# Shaping an antibody against a MafI family immunity protein

A lone arginine stands out in the site we are looking at, the only basic side chain among a crowd of acidic and hydrophobic ones. It belongs to our target, a MafI family immunity protein, or possibly one domain of it.

Here is the target: MTRQDILTKIINNEKFSDSEYMVLADGFEDAFIGVTIKKPKRVIYDYWKCLDCIIKKEKIDFDDAIDFLEEFVEEDFGENTPIYIKKI

And here is the starting antibody Fv: VH: EVQLVESGGALVQPGRSLRLSCAASGFRLRFYDMHWVRQAPGKGLEWVSGIKGPQGDTGYADSVKGRFTISRDNAKNSLYLQVNSLRAEDTALYYCVKVSGRYSRLDEPRQERRYWGQGTLVTVSS VL: DIVMTQFPLSLPVTPGEPASISCRSSQSLLDSDGYTYLDWYLQKPGQSPQLLIYLVSYRASGVPDRFSGSGSGTDFTLKISRVEAEDVGVYYCMQSLTPWTFGQGTRLEIK

Structure prediction before any mutation:
């Protein structure tokens, strides 16, 4: 899945006024799930797939990938910062 | 908040060594590309060395290769530059630089952020 | 190493007038990912450098829209549509495709 594929999905399913404030995380395209129903609109990523993306791209072990993903999770990019969901 | 504080610059004679330090706060240094950039008095910017985020791959400018060593201590959250066999042309203000940029809005590419410290002055004089 | 050549090296400007700074690289800055790795920095007097423009044309956070970047391949331009007193300083182009290299700098001054 590419960034352009995600843009197309959002544009086709969300009002322009909502989409202009949405935030994407670089490198997690394959972990994209969707967006929240309530405002502020936030992109939703699969936690486990994000770890897979990190391991493949950065070539680090699983424990380091957890710590690396924590840097994304803790980075505040405003109210539209993405959500990371752990499917249990 | 992100902060970078350099230290270890001094006045030294040619051929001597120093260890420059950059103390980082507000982020885990080991996960970000980090660089040393220097600026001789009244001159332009010159990249010196870099270390890539998680894997720690290092790079050096030709002018310092074999004399300078970049490293980090993840427990102290600090970046280092060991500067050996110092020459007059190494006289400069040495900046520590963090490269960041993980998020972007839909209509923009990934927003790049660069954080620079205030620098530490190395003067090499006989 | 990719050599970055910047001109002019000195740029006196009347406030309110436009300014243009050129940068040329010794080889293409276009990567296989489709991005061109050319950035612009401003170093104001007595300060650390600050990122203005990245990837040729994208403004860094907090940078006024009077700053714009353009170019492709090896030829790049930074434009200021209306120069203000706070724009005084030295402007550097930089490539990040390989180990970073900077242009010589352009000193922008109010005349």
């Amino acid at each position: 899945m590419t960034r352009q594929d995600i843009l197309t999905k959002i544009i086709n399913n969300e009002k322009f006024s909502d989409s202009e404030y949405m935030v994407l995380a670089d490198g997690f395209e394959d972990a994209f799930i969707g967006v929240t129903i309530k405002k502020p609109k936030r992109v939703i990523y699969d936690y486990w797939k994000c770890l897979d993306c990190i391991i493949k791209k950065e070539k680090i072990d699983f424990d380091d990938a957890i710590d690396f993903l924590e840097e994304f999770v803790e980075e505040d990019f405003g109210e539209n910062t993405p959500i990371y969901i752990k499917k249990i | 908040e992100v902060q970078l504080v350099e230290s270890g610059g001094a006045l030294v004679q040619p051929g001597r060594s120093l260890r420059l330090s950059c103390a980082a706060s507000g982020f885990r240094l080991r996960f970000y590309d980090m660089h040393w950039v220097r600026q001789a008095p009244g001159k332009g910017l010159e990249w010196v060395s870099g270390i890539k985020g998680p894997q720690g791959d290092t790079g050096y400018a030709d002018s310092v290769k074999g004399r300078f060593t970049i490293s980090r201590d993840n427990a102290k959250n600090s970046l280092y530059l060991q500067v050996n066999s110092l020459r007059a042309e190494d006289t400069a203000l040495y900046y520590c630089v963090k490269v960041s940029g993980r998020y972007s809005r839909l209509d923009e590419p990934r927003q790049e952020r660069r954080y620079w410290g205030q620098g530490t002055l190395v003067t090499v004089s006989s | 190493d990719i050599v970055m050549t910047q001109f002019p090296l000195s740029l006196p400007v009347t406030p309110g007038e436009p300014a243009s700074i050129s940068c040329r690289s010794s080889q293409s800055l276009l990567d296989s990912d489709g991005y061109t790795y050319l950035d612009w920095y401003l170093q104001k007097p007595g300060q650390s450098p600050q990122l203005l423009i990245y990837l040729v044309s994208y403004r860094a956070s907090g940078v006024p829209d009077r700053f714009s970047g353009s170019g492709s391949g090896t030829d790049f331009t930074l434009k200021i549509s209306r120069v203000e007193a706070e724009d005084v300083g030295v402007y550097y182009c930089m490539q990040s495709l390989t180990p970073w290299t900077f242009g010589q700098g352009t000193r922008l001054e109010i005349k």

The structures we discuss are all computer models, so every effect on binding is a prediction, not a measurement.

HC and LC denote the antibody's heavy and light chains, numbered sequentially along each chain. Residues without a chain label belong to the target.

At the start, the HC makes the contacts. CDR-H1 faces a helix bearing D64, D67, F68 and E71, while CDR-H2 reaches E58 and I60. CDR-H3 runs along the strand around L24 and meets that lone arginine, R3. We make each change on the working design, the best one so far, and compare the result with it.

## HC P54H

We begin in CDR-H2, where HC P54 rests against E58, I60 and F68. With histidine here, the design is predicted to bind more weakly.

Histidine reaches the same residues, but neighboring HC Q55 loses its hydrogen bond to the E58 backbone. A polar ring may be a poor partner for the greasy I60 and F68. We keep the proline.

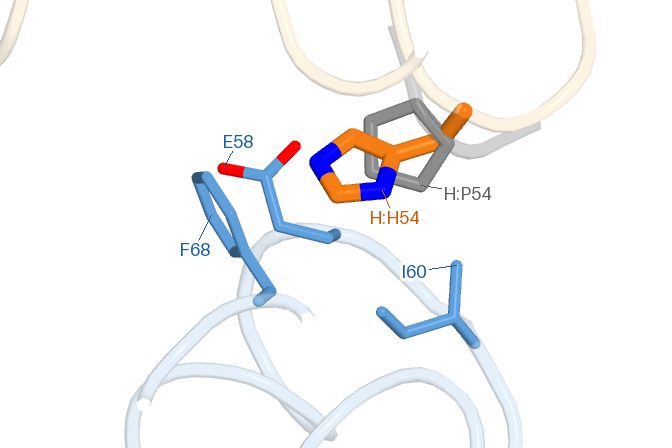
HC P54H beside target E58, I60 and F68, with the old side chain in gray, the new one in orange and target residues in blue. Each close-up shows one of several predicted models, with close polar atoms joined by dashes; the text counts only contacts that most of the models share.

## HC S104E

In CDR-H3, HC S104 hydrogen-bonds to R3 and pairs backbone to backbone with L24. Making it glutamate gives weaker predicted binding.

A salt bridge to R3 does form, but the new charge sits close to acidic D26, and the backbones of HC R105 and HC E108 lose their bonds to R3. Those costs probably outweigh the bridge, and serine stays.

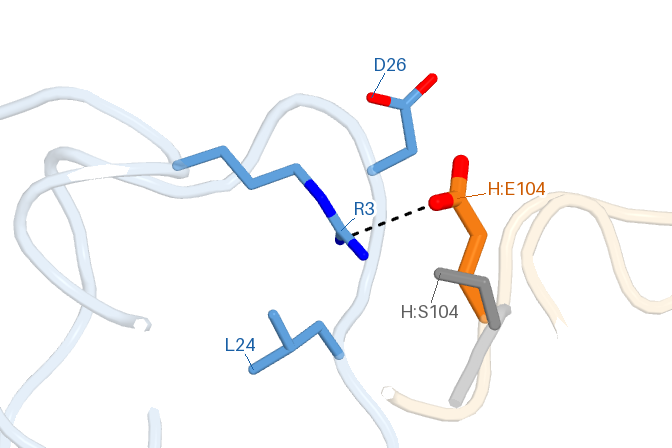
HC S104E with target R3, L24 and D26.

## HC Y103H

HC Y103 nestles among V23, A25, F72, E75, F77, T81 and P82, hydrogen-bonding to Y84 and the F72 backbone. The histidine version is predicted to bind more weakly.

It still bonds to Y84 and adds a bond to E75, but loses T81 and the link to the F72 backbone. The shorter ring seems to fill this pocket less well, so we retain tyrosine.

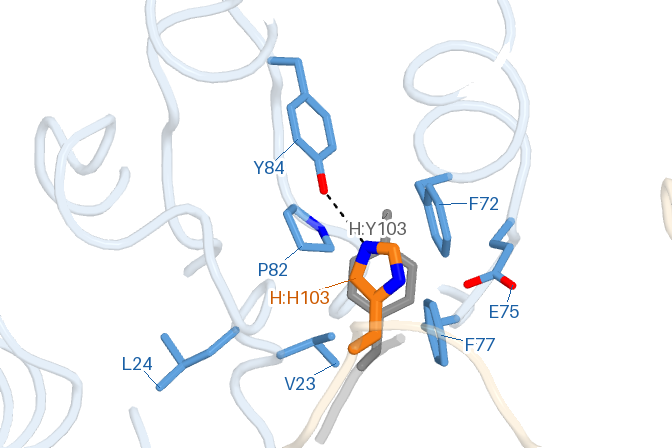
HC Y103H among target V23, L24, F72, E75, F77, P82 and Y84.

## HC R102K

HC R102 lies against F68 and F72, and its backbone bonds to that of D26. Put in lysine, and predicted binding is essentially unchanged.

Lysine keeps the backbone bond and F72 while letting go of F68, suggesting that arginine's particular tip adds little. With nothing gained, the working design stands.

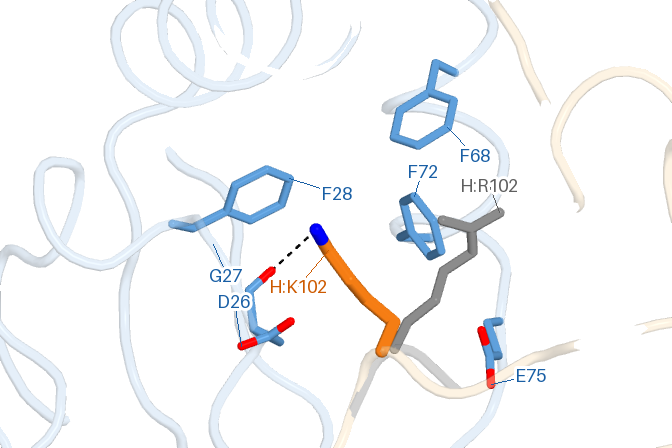
HC R102K near target D26, G27, F28, F68, F72 and E75.

## HC S104V

Now valine replaces HC S104, the partner of R3 and the L24 backbone. This design is predicted to bind much more weakly.

The backbone pairing survives, but valine has no hydroxyl to offer R3. Losing that polar link is the likely cost, and we discard the change.

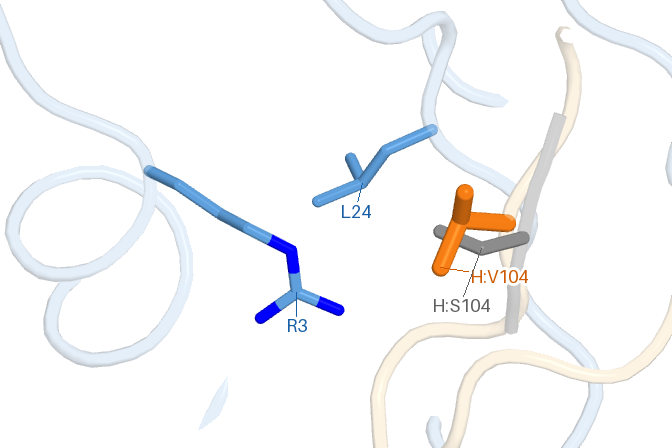
HC S104V with target R3 and L24.

## HC R102H

Next we exchange HC R102, with its contacts to F68, F72 and the D26 backbone, for histidine. The antibody is predicted to bind more tightly.

Histidine holds on to F72 and the backbone bond, much as lysine does, so the contacts alone don't explain the gain. Perhaps a compact, polar ring suits this mixed aromatic and acidic spot. HC R102H enters the working design.

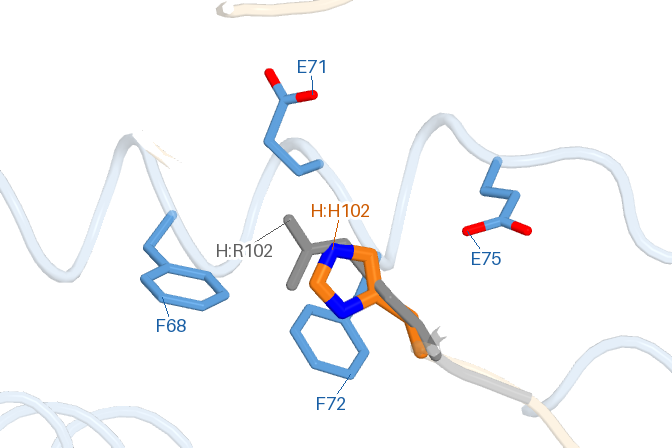
HC R102H beside target F68, E71, F72 and E75.

## HC P109T

HC P109, farther along CDR-H3, only grazes R3. With threonine in its place, predicted binding is far weaker.

Threonine makes no lasting contact with the target, but so small a loss hardly accounts for the result. Proline restricts the backbone and may hold this long loop in shape. It remains.

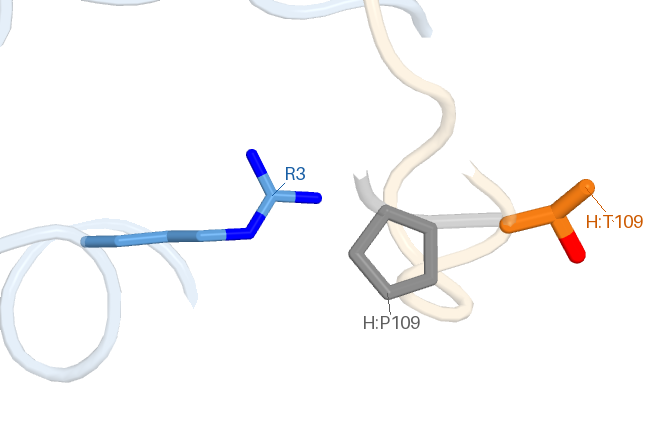
HC P109T near target R3.

## HC Y103P

What about proline for HC Y103, whose ring spans the pocket from V23 to P82 and bonds to F72 and Y84? The design is predicted to bind much more weakly.

Proline touches V23, A25, F72 and F77 but loses the hydrogen bonds, and HC H102 comes away from D26 and F72. It probably both underfills the pocket and distorts the loop, so we set it aside.

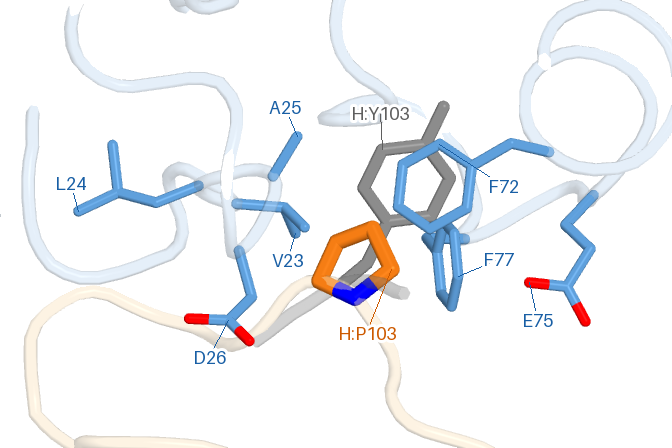
HC Y103P among target V23, L24, A25, D26, F72, E75 and F77.

## HC Y32H

Over in CDR-H1, HC Y32 leans on E71 and hydrogen-bonds to it. A histidine here weakens predicted binding.

The hydrogen bond persists, but the snug contact goes, as do the HC R28 salt bridge to E71 and the HC Q55 bond to E58. The larger ring may help organize the contacts around E71. Tyrosine keeps its place.

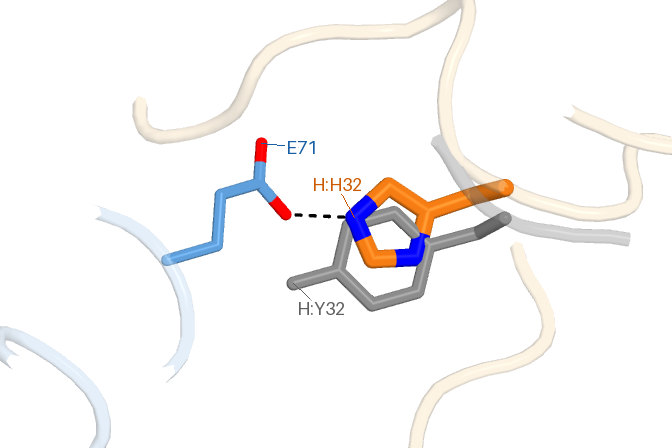
HC Y32H with target E71.

## HC R28T

HC R28 stretches along D67 and E71, forms salt bridges with E70 and E71, and bonds to E71 through its backbone. The threonine design is predicted to bind more weakly.

Only hydrogen bonding to E71 is left. A short, neutral side chain presumably cannot serve this acidic helix as a long, positive one does, and we stay with arginine.

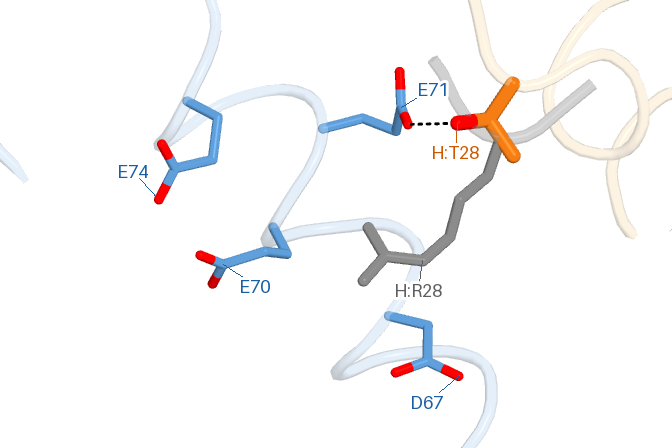
HC R28T beside target D67, E70, E71 and E74.

## HC H102M

HC H102 touches F72 and pairs with the D26 backbone. When it becomes methionine, the prediction is for weaker binding.

Methionine keeps those contacts and also reaches F28. HC Y32 picks up F72, but HC Y103 loses it. The extra hydrophobic contact may come at the price of unsettling that neighboring tyrosine. Histidine stays.

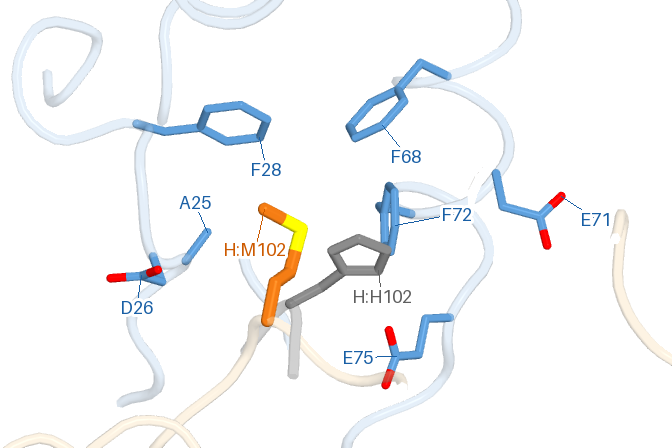
HC H102M near target A25, D26, F28, F68, E71, F72 and E75.

## HC Y103I

Here isoleucine takes over from HC Y103, which sits between F72 and F77 and bonds to Y84 and the F72 backbone. Predicted binding falls sharply.

Isoleucine meets L24, A25, E75 and F77, but forms no hydrogen bonds and misses F72, T81 and P82. Hydrophobic character alone appears insufficient, and the change is dropped.

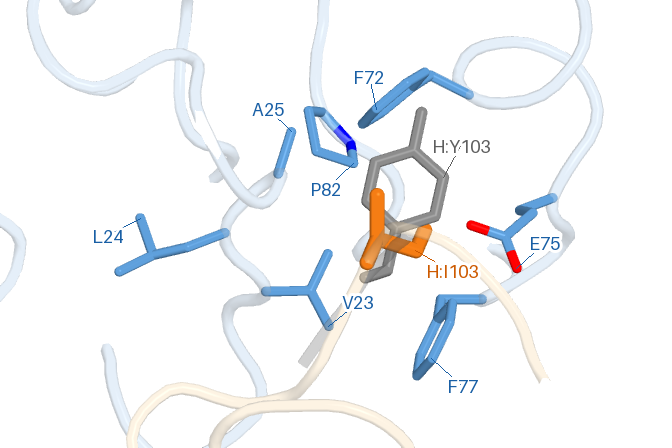
HC Y103I among target V23, L24, A25, F72, E75, F77 and P82.

## HC F31E

HC F31 lies across D67 and F68 on the helix. Swapping it for glutamate yields a design predicted to bind more weakly.

Glutamate touches F68 and E71, while HC R28 loses some of its hold on D67 and E71. We have probably paid for removing an aromatic partner of F68 and for adding negative charge to an acidic neighborhood. We keep phenylalanine.

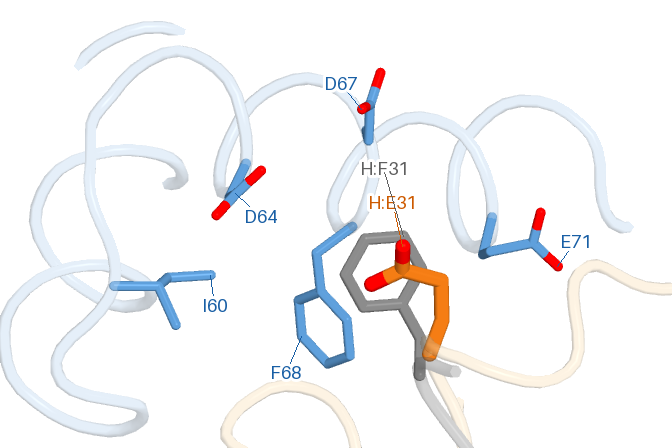
HC F31E with target I60, D64, D67, F68 and E71.

## HC H102Y

We return to HC H102, in contact with F72 and the D26 backbone, and try tyrosine. This antibody is predicted to bind much more weakly.

The contacts are the same, so they offer no explanation. One possibility is that the space accepts a small ring or a flexible chain more readily than a large, rigid ring. The working design keeps histidine.

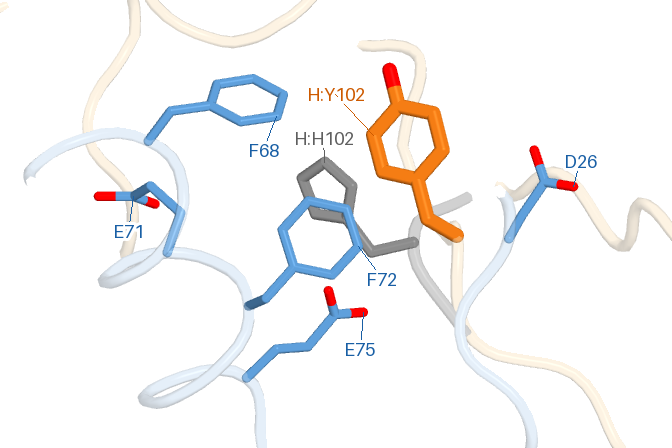
HC H102Y near target D26, F68, E71, F72 and E75.

## HC Y103F

Phenylalanine removes just the hydroxyl from HC Y103, the pocket residue that bonds to Y84 and the F72 backbone. Much weaker binding is predicted.

The ring still contacts V23, A25, F72, E75 and F77, but the hydrogen bonds vanish, along with contact to T81 and P82. New bonds from HC R28 and HC S104 do not compensate. This points to the hydroxyl as an anchor, and we leave it in place.

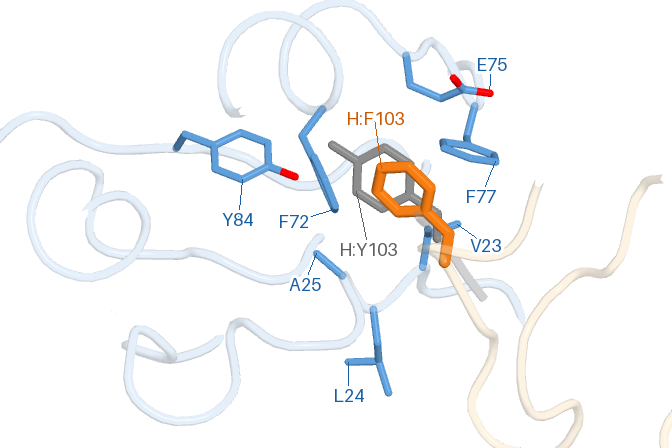
HC Y103F among target V23, L24, A25, F72, E75, F77 and Y84.

## HC Y103V

Now HC Y103, with its broad pocket contacts and its bonds to F72 and Y84, becomes valine. The result is predicted to bind far more weakly.

Valine reaches only V23, A25, E75 and F77. It supplies neither tyrosine's length nor its polar tip, which likely explains the loss. Tyrosine remains.

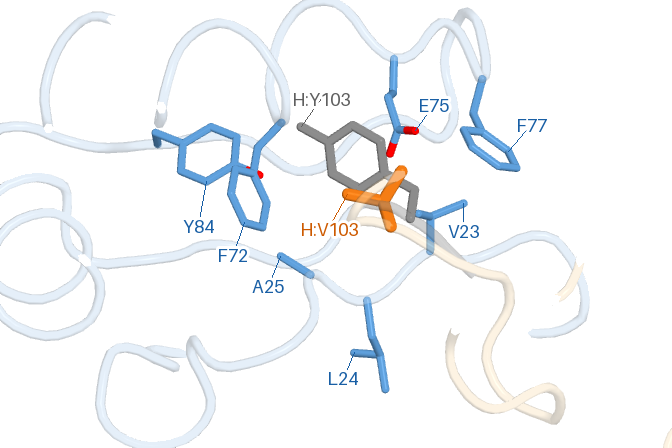
HC Y103V among target V23, L24, A25, F72, E75, F77 and Y84.

## HC P54F

In the working design, HC P54 touches E58 and I60. With phenylalanine there, the design is predicted to bind more tightly.

The ring keeps those contacts and extends to F68. Elsewhere, HC H102 gains E71 and HC R113 forms a salt bridge with E75, although HC Q55 loses its bond to E58. Histidine reaches the same patch and sacrifices the same bond, so phenylalanine's advantage plausibly lies in its nonpolar ring. We carry HC P54F forward.

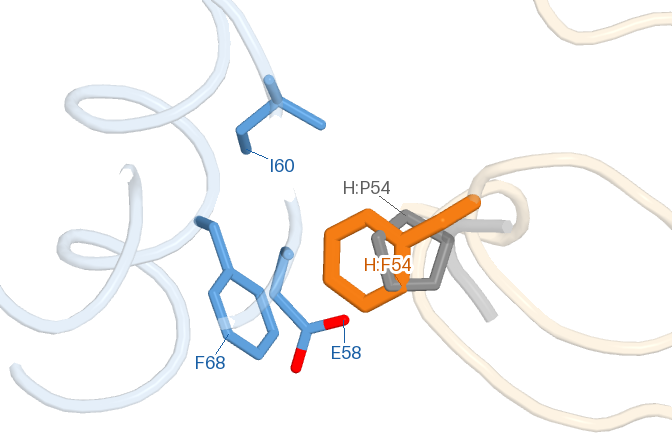
HC P54F beside target E58, I60 and F68.

## HC S104G

Glycine strips the side chain from HC S104, which bonds to R3 and pairs with the L24 backbone. We see a large drop in predicted binding.

The backbone pairing holds, but the R3 bond is gone. HC H102 also slips from E71 and E75, and HC Y103 loses close contact with Y84. As with valine, the missing hydroxyl is the likely cause, perhaps compounded by a floppier loop. We retain serine.

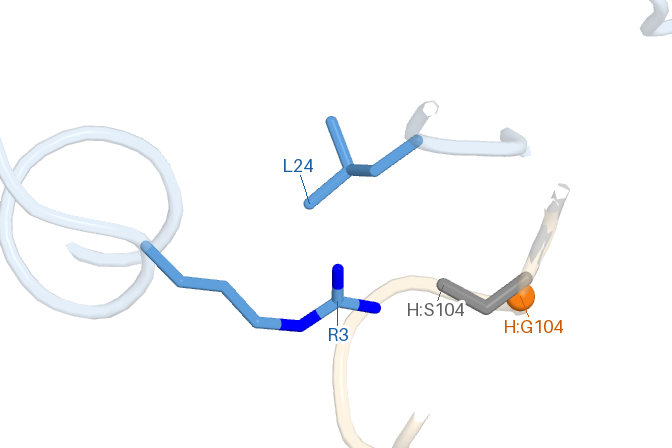
HC S104G with target R3 and L24.

## What this target wants

The best design combines HC R102H and HC P54F, with the LC unchanged. It is predicted to bind much more tightly than the starting antibody, and its interface is modeled with confidence.

Here is its sequence: VH: EVQLVESGGALVQPGRSLRLSCAASGFRLRFYDMHWVRQAPGKGLEWVSGIKGFQGDTGYADSVKGRFTISRDNAKNSLYLQVNSLRAEDTALYYCVKVSGHYSRLDEPRQERRYWGQGTLVTVSS VL: DIVMTQFPLSLPVTPGEPASISCRSSQSLLDSDGYTYLDWYLQKPGQSPQLLIYLVSYRASGVPDRFSGSGSGTDFTLKISRVEAEDVGVYYCMQSLTPWTFGQGTRLEIK

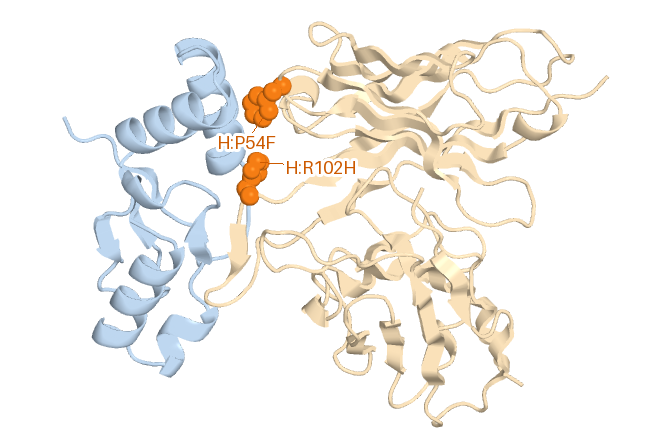
The whole final complex, with the target in pale blue, the antibody in pale orange and the side chains that differ from the start as orange spheres.

The predictions favor a CDR-H3 anchored by tyrosine at HC 103, its ring filling the pocket and its hydroxyl reaching Y84 and the F72 backbone. They prefer histidine at HC 102, a small hydroxyl facing R3 at HC 104, and proline at HC 109. HC L106 covers the hydrophobic patch of L7, I10, M22 and L24, while HC R110 and HC R113 pair with D26 and E75, though these positions go untested.

Along the acidic helix, the models favor a long, positive side chain at HC 28, supported by the untested HC R30, and aromatic rings at HC 31 and HC 32. At HC 54, they favor a nonpolar ring against I60 and F68.

They advise against acidic side chains near D26 or the helix, a polar ring at HC 54, and methionine or tyrosine at HC 102. Above all, they favor preserving the hydroxyls at HC 103 and HC 104 and the proline that may brace their loop.